Editing an antibody Fv against bacterial ribosomal protein bS6

Target, small ribosomal subunit protein bS6: MAKRYYETTRHYESVFVLKPTLTEEEVQRRLQEIRETIQKKGGQILQEEDWGIKKLAYPIKNFQHGRYFIFRITSSNPELPNHLDFYYKISDDIIRWLNFQVKVKEGKNA

Starting Fv: VH: EVQLVQSGAEVKKPGASVKVSCKASGYTSTSSQIHWVRQAPGQGLEWIGYIAPYSGIKTYRRKFQGRVTMTADTSTSTVYMELSSLRSEDTAVYYCARFVYTDNGKLDAYWGQGTLVTVSS VL: DVQVTQSPSSLSASVGDRVTITCRSSQSLSQFLFGDDLSWYLHKPGKAPQLLIYEADTRASGVPDRFSGSGSGTDFTLTISSLQPEDFATYYCQQDYPGIYTFGQGTKVEIK

In silico complex, binder last:
């Protein structure tokens, strides 16, 4: 779409935590679904990080650990975080998440 | 019994590349990240990066971005770290490492035996 | 990048002494519902690093009770309650902050 030259590009980080009991095949399938959802909702993934298994600050759904992923995203769609929040909320194997906007190099000039 | 077995020592000239392998043996490595860490003579430990073999996700320390490439062959349970444009400062022992939480929540750390890479003119 | 600084850089102690090594991160290690992901390693020449403490205060399997970790946020401590001859080594803290692992510069512990 050609709308982009009038829209503000924003940077987001999407942090999501998968159940630690998922097989690698299940993890791959979920990651692909997340990538597709981001792209469908007007996001572009700049970087993916797999932080591996981390201990939760407190148990969630009786899990003491979870597998952490961070996707760094650009988008001109200000509703992208809300779309991702909903997707993660209804996904059975995602036990925790946080989507937030980040400032890029503006901290020095704020 | 899980072991990480690395390829043997290498001697390289400046400007060349080196590719170090790390193979899991004893138990098949299926899901854990493989980290690469080096120690140059008289220096401390330096993290290079990791690869998650099945997701294909990798992260490299900024210092090595552009010179390091990590790849995985899941069929042989082997990962590779390739470092290009070698300099004398890259002379070091290179380790691969894997960290696995067991069913009872304990962390097990597995380290390869180390691979000495010597870069000399 | 996160800076991780250990103190002291080296120390000399006698068998039986209580030894304390500190590690300071330039940024907090706690983030997004996970605990402090700080580890302590023992490293001797010619050997792979040995994990002593993970998640700030949890001893790895087979590590003697004399080793303990404490701290949170940006300040962490490794304590050896009664130094043994086999404990002379270089000790490293290592923190994991958004997918970047950073080692401290090391603390060499020498036995008098």
């Amino acid at each position: 779409m050609a709308k982009r030259y009038y829209e503000t590009t924003r940077h987001y980080e999407s942090v999501f935590v998968l159940k630690p009991t998922l097989t690698e095949e299940e993890v791959q399938r979920r990651l692909q679904e997340i990538r597709e959802t981001i792209q469908k909702k007007g996001g572009q993934i700049l970087q993916e990080e797999d932080w591996g298994i981390k201990k939760l600050a407190y148990p969630i759904k009786n899990f003491q650990h979870g597998r952490y992923f961070i996707f760094r995203i650009t988008s001109s769609n200000p509703e992208l975080p809300n779309h991702l929040d909903f997707y993660y909320k209804i996904s059975d194997d995602i036990i925790r998440w946080l989507n937030f906007q980040v400032k890029v190099k503006e901290g020095k000039n704020a | 019994e899980v072991q990480l077995v690395q390829s043997g020592a290498e001697v390289k000239k400046p400007g060349a590349s080196v590719k170090v392998s790390c193979k899991a043996s004893g138990y098949t490595s299926t899901s854990s990240q493989i980290h690469w860490v080096r120690q140059a003579p008289g220096q401390g430990l330096e993290w290079i990066g990791y690869i998650a073999p099945y997701s294909g996700i990798k992260t490299y320390r900024r210092k090595f971005q552009g010179r390091v490439t990590m790849t995985a062959d899941t069929s042989t349970s082997t990962v590779y770290m390739e470092l290009s444009s070698l300099r004398s400062e890259d002379t070091a022992v290179y380790y691969c490492a894997r960290f696995v939480y067991t069913d009872n929540g304990k962390l097990d750390a597995y380290w390869g035996q180390g691979t000495l890479v010597t870069v000399s003119s | 990048d996160v800076q991780v600084t250990q103190s002291p850089s080296s120390l000399s102690a006698s068998v039986g002494d209580r030894v304390t090594i500190t590690c300071r991160s330039s940024q907090s290690l706690s983030q997004f519902l996970f605990g402090d992901d700080l580890s302590w390693y023992l490293h001797k020449p010619g050997k792979a690093p040995q994990l002593l403490i993970y998640e700030a205060d949890t001893r790895a399997s087979g590590v003697p009770d004399r080793f303990s970790g404490s701290g949170s946020g940006t300040d962490f401590t490794l304590t050896i309650s009664s130094l043994q001859p086999e404990d002379f080594a270089t000790y490293y803290c290592q923190q994991d902050y958004p997918g970047i692992y950073t080692f401290g510069q090391g603390t060499k512990v020498e036995i008098k």

Residues are numbered sequentially along each chain. H: and L: mark the binder's heavy and light chains, and unprefixed residues belong to the target. None of these binders has been made or assayed, so all structures and binding effects are predictions.

The site lies mostly on the target's strands. The heavy chain meets the acidic stretch from Glu48 to Asp50, along with Ile53, His65, Phe69 and helix residue Glu24. The light chain packs against Val15, Trp51, Tyr68, Arg96 and Leu98, hydrogen-bonds to the backbone of Lys55 and Ala57, and forms salt bridges with Lys54. Each variant is built on and compared with the template, the best design so far.

Variant 1. H:p.Tyr101Trp enlarges a CDR-H3 ring that rests on Ile53 and His65. The edit is predicted to weaken binding, and the template stays. The variant cannot be placed reliably on the target, so any misfit of the larger ring remains a guess.

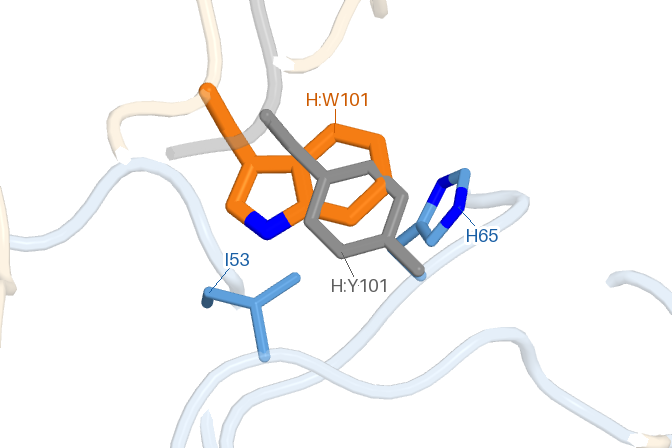
H:p.Tyr101Trp, with the old side chain in gray, the new one in orange, and target residues Ile53 and His65 in blue. In every panel, a dashed line is a polar contact in that particular model; the text counts only contacts that most of the models share.

Variant 2. H:p.Tyr54His and L:p.Glu55Leu change a CDR-H2 tyrosine lying against Glu24 and a CDR-L2 glutamate lying against Lys55. This variant is expected to be a much weaker binder and is dropped. Its modelled position is too uncertain to read contacts from. Removing an acid beside Lys55 may be costly, but neither edit can be blamed alone.

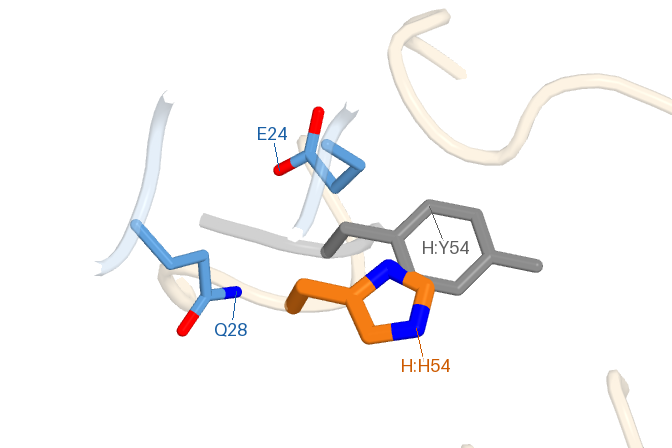
H:p.Tyr54His with target Glu24 and Gln28.

Variant 3. L:p.Glu55Asp shortens the same glutamate beside Lys55 while keeping its charge. The change is computed to be unfavorable and is not kept. The aspartate still touches Lys55 and hydrogen-bonds to His65, but H:Ser31 loses Glu24 and L:Phe32 loses Leu98. The shorter reach may shift the Fv at the expense of packing elsewhere.

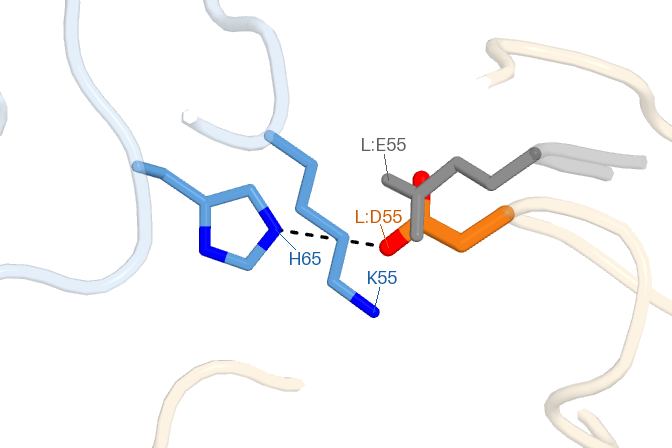
L:p.Glu55Asp with target Lys55 and His65.

Variant 4. H:p.Ser31Asp puts an acid in CDR-H1, where serine sits against Glu24. Predicted binding is essentially unchanged, and the template keeps serine. The aspartate only grazes Glu24 and Ile53, perhaps too lightly for its charge to matter.

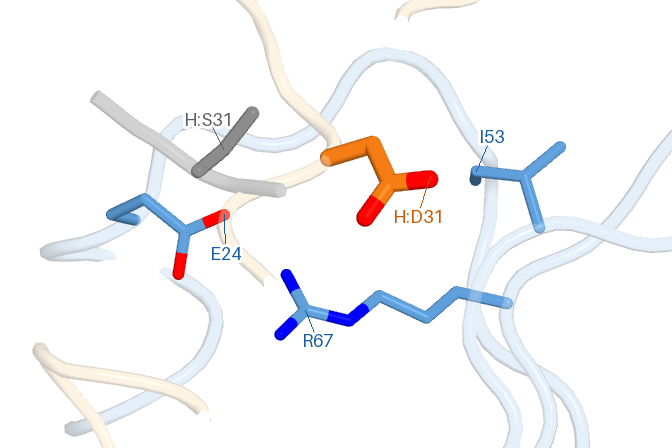
H:p.Ser31Asp with target Glu24, Ile53 and Arg67.

Variant 5. L:p.Leu33Phe replaces a CDR-L1 leucine that contacts Tyr58 and Arg96 while its backbone hydrogen-bonds to Ala57 and Tyr68. The variant is predicted to bind better and becomes the template. Phenylalanine retains the Ala57 bond and the Arg96 contact but not the others, and L:Phe32 loses Leu98. A flat ring may suit the arginine side chain, though the contacts alone do not explain the gain.

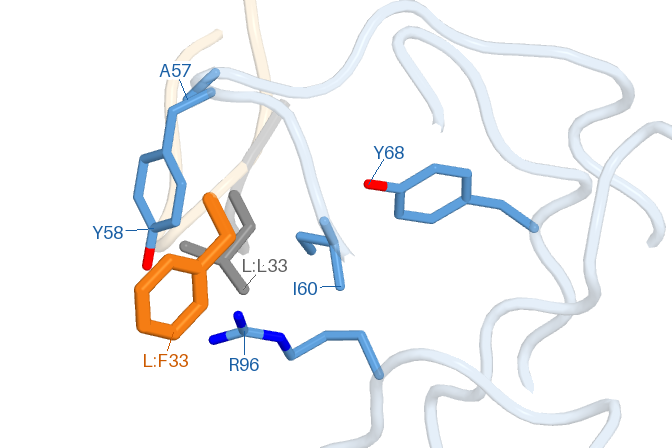
L:p.Leu33Phe with target Ala57, Tyr58, Tyr68 and Arg96.

Variant 6. H:p.Asp103Pro alters a CDR-H3 residue that has no lasting contact with the target. The edit is expected to make little difference and is not carried forward. Proline does not engage the target either, which probably explains why losing a charge and restricting the backbone matter so little here.

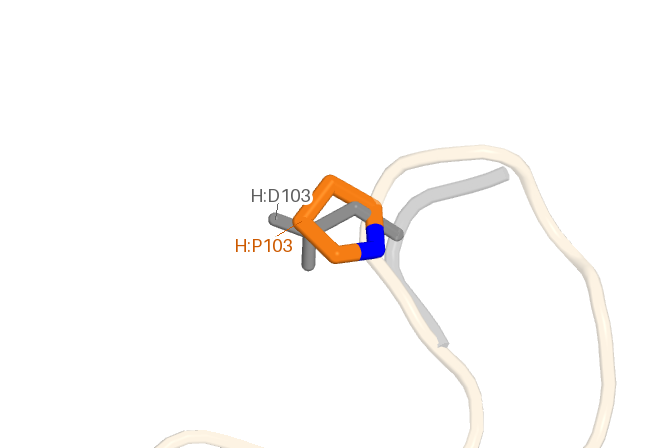
H:p.Asp103Pro, with no target residue near enough to be drawn.

Variant 7. L:p.Phe34Asp puts a small acid in place of a CDR-L1 ring nestled against Trp51 and Tyr68. Binding is predicted to weaken sharply, so the template stands. The aspartate lies instead against Leu56 and Ala57 and forms a salt bridge with Arg96. L:Phe33 moves from Arg96 to Trp51 and Lys54, and the backbone bonds from L:Phe33 to Ala57 and from L:Gly35 to Lys55 disappear. The loop seems to rearrange without its hydrophobic anchor, at a cost the new salt bridge cannot repay.

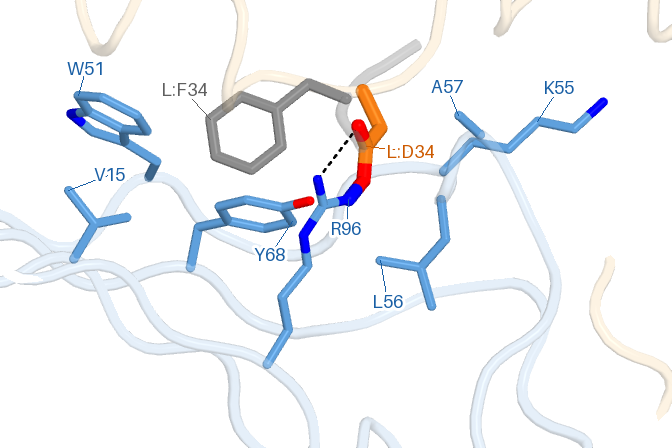
L:p.Phe34Asp with target Trp51, Leu56, Ala57, Tyr68 and Arg96.

Variant 8. L:p.Phe34Trp enlarges that ring beside Trp51 and Tyr68, and L:p.Asp96Leu replaces a CDR-L3 acid that holds Lys54 through a salt bridge and a backbone hydrogen bond. Together they are expected to hurt, and neither is kept. Tryptophan contacts Trp51, Lys54 and Tyr68, while leucine merely packs against Lys54. L:Phe33 gains Val17, but H:Gln33 stops packing against Asp50 and L:Pro98 loses its backbone bond to Trp51. The bulky indole or the branched leucine may fit poorly; their effects cannot be separated.

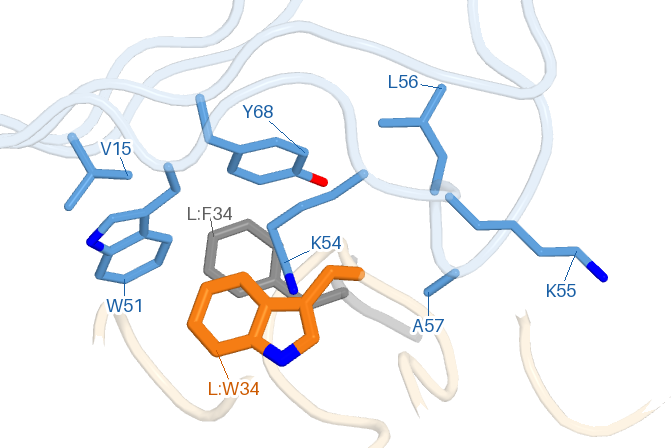
L:p.Phe34Trp with target Trp51, Lys54 and Tyr68.

Variant 9. H:p.Tyr101Met exchanges the ring on Ile53 and His65 for a flexible chain. The result is predicted to bind worse, and tyrosine stays. Methionine touches only His65, leaving Ile53 to H:Leu107. Hydrogen bonds form from L:Tyr54 to His65 and from L:Thr58 to Lys55, while those from L:Glu55 to His65 and from L:Pro98 to Trp51 are lost. With tryptophan also disfavored, tyrosine's particular size and shape appear to suit this patch.

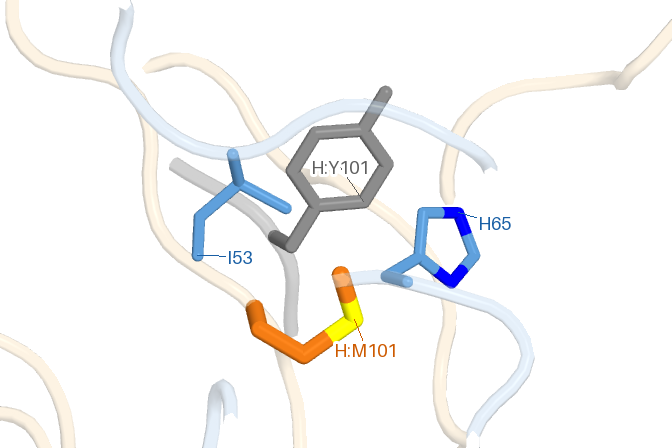
H:p.Tyr101Met with target Ile53 and His65.

Variant 10. H:p.Tyr54Lys replaces a tyrosine that now only brushes Glu24 and Gln28, and L:p.Phe34Met replaces the ring against Trp51 and Tyr68. The pair is computed to be favorable, and both edits enter the template. Lysine forms a salt bridge with Glu25 and lies along Gln28, while methionine keeps Trp51 and Tyr68 and adds Lys54. L:Phe32 regains Leu98, and H:Gln33 loses a hydrogen bond to Asp50. A positive charge plausibly suits the acidic helix, and a pliable nonpolar chain the aromatic patch, but either could account for the gain.

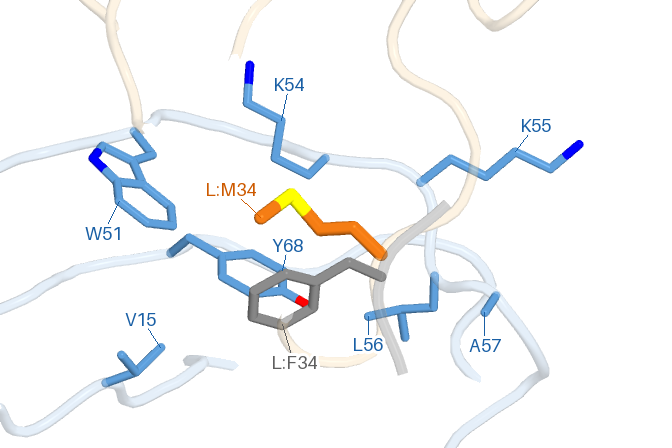
L:p.Phe34Met with target Trp51, Lys54 and Tyr68.

Variant 11. H:p.Ile57Gly removes a CDR-H2 side chain that spans Glu48, Glu49, Asp50 and Phe69. A weaker binder is expected, and the template is unchanged. Glycine scarcely reaches the acidic residues and misses Phe69. Hydrogen bonds to Asp50, Trp51 and Lys54 appear elsewhere, while H:Lys54 leaves Gln28 and L:Pro98 loses its bond to Trp51. The new polar contacts apparently cannot replace isoleucine's packing.

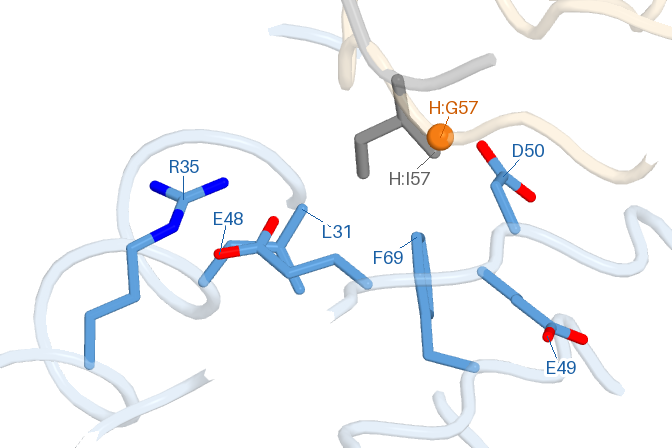
H:p.Ile57Gly with target Glu48, Glu49, Asp50 and Phe69.

Variant 12. L:p.Pro98Arg changes a CDR-L3 proline that rests on Trp51 and hydrogen-bonds to it through the backbone. This edit is predicted to strengthen binding and joins the template. Arginine gives up that bond but still lies against Trp51 and reaches Glu13 for a salt bridge. L:Gln31 also gains Trp51, and L:Tyr101 hydrogen-bonds to Lys54. The long side chain likely serves twice, covering the indole while pairing with a nearby acid.

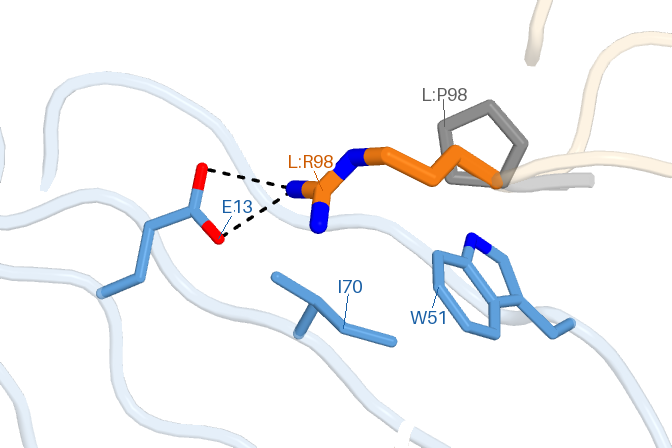
L:p.Pro98Arg with target Glu13, Trp51 and Ile70.

Variant 13. H:p.Ser31Asp again replaces the serine against Glu24, now alongside L:p.Gly99Asn at a CDR-L3 glycine that skims Trp51. The combination is computed to be unfavorable and is set aside. Aspartate makes only faint contact with Glu24. Asparagine packs against Trp51 and hydrogen-bonds to Lys54, while L:Gln31 loses Trp51. Because the heavy-chain edit alone is neutral on an earlier template, crowding by asparagine is the likelier cause, though this is unproven.

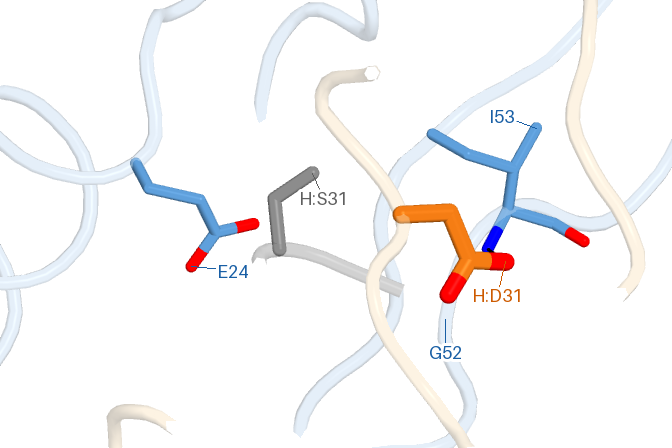
H:p.Ser31Asp with target Glu24, Gly52 and Ile53, the old binder laid onto the new pose.

Variant 14. L:p.Asp96Met removes the CDR-L3 salt bridge to Lys54. The edit is expected to help, and the variant becomes the template. Methionine packs against both Trp51 and Lys54, and the L:Met34 backbone gains a hydrogen bond to Tyr68. Since L:Asp37 still pairs with the lysine's charge, nonpolar packing may be worth more here than another acid. The leucine of variant 8, in a different setting, does not pack against Trp51.

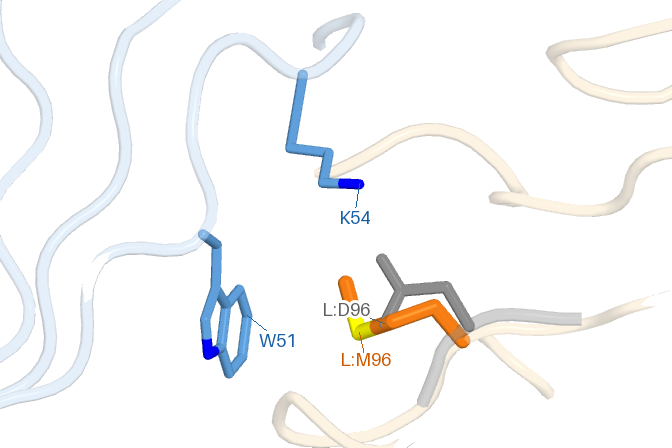
L:p.Asp96Met with target Trp51 and Lys54.

Variant 14 is the best design overall and is predicted to bind far better than the starting Fv. It carries H:p.Tyr54Lys, L:p.Leu33Phe, L:p.Phe34Met, L:p.Asp96Met and L:p.Pro98Arg.

Final Fv: VH: EVQLVQSGAEVKKPGASVKVSCKASGYTSTSSQIHWVRQAPGQGLEWIGYIAPKSGIKTYRRKFQGRVTMTADTSTSTVYMELSSLRSEDTAVYYCARFVYTDNGKLDAYWGQGTLVTVSS VL: DVQVTQSPSSLSASVGDRVTITCRSSQSLSQFFMGDDLSWYLHKPGKAPQLLIYEADTRASGVPDRFSGSGSGTDFTLTISSLQPEDFATYYCQQMYRGIYTFGQGTKVEIK

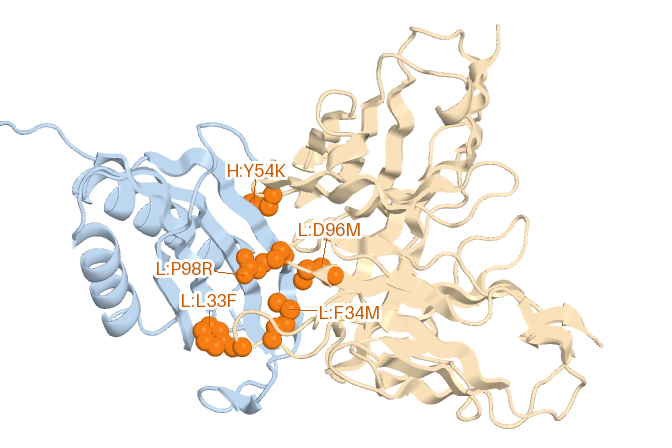
The final complex, with the target in pale blue, the binder in pale orange, and side chains that differ from the start as orange spheres.

The predictions favor a light chain that surrounds Trp51 and Lys54, with flexible nonpolar side chains at L:34 and L:96, an acid retained at L:37, and arginine at L:98 reaching Glu13. Phenylalanines at L:32 and L:33 cover Val15 and the strand around Arg96 and Leu98, while the CDR-L1 backbone pairs with Lys55 and Ala57. Glutamate is preferred at L:55, beside Lys55 and His65.

On the heavy chain, they favor isoleucine at H:57 over the acidic strand, where H:Gln33 and H:Tyr50 bond to the Asp50 backbone, and tyrosine at H:101 against Ile53 and His65. Lysine at H:54 fits beside the acidic helix, although its benefit is never separated from that of L:Met34 and its Glu25 salt bridge is absent from the final model.

The predictions argue against an acid at L:34, a shorter acid at L:55, glycine at H:57, and tryptophan or methionine at H:101. On this surface, a new hydrogen bond or salt bridge tends not to pay when it displaces established packing or backbone pairing.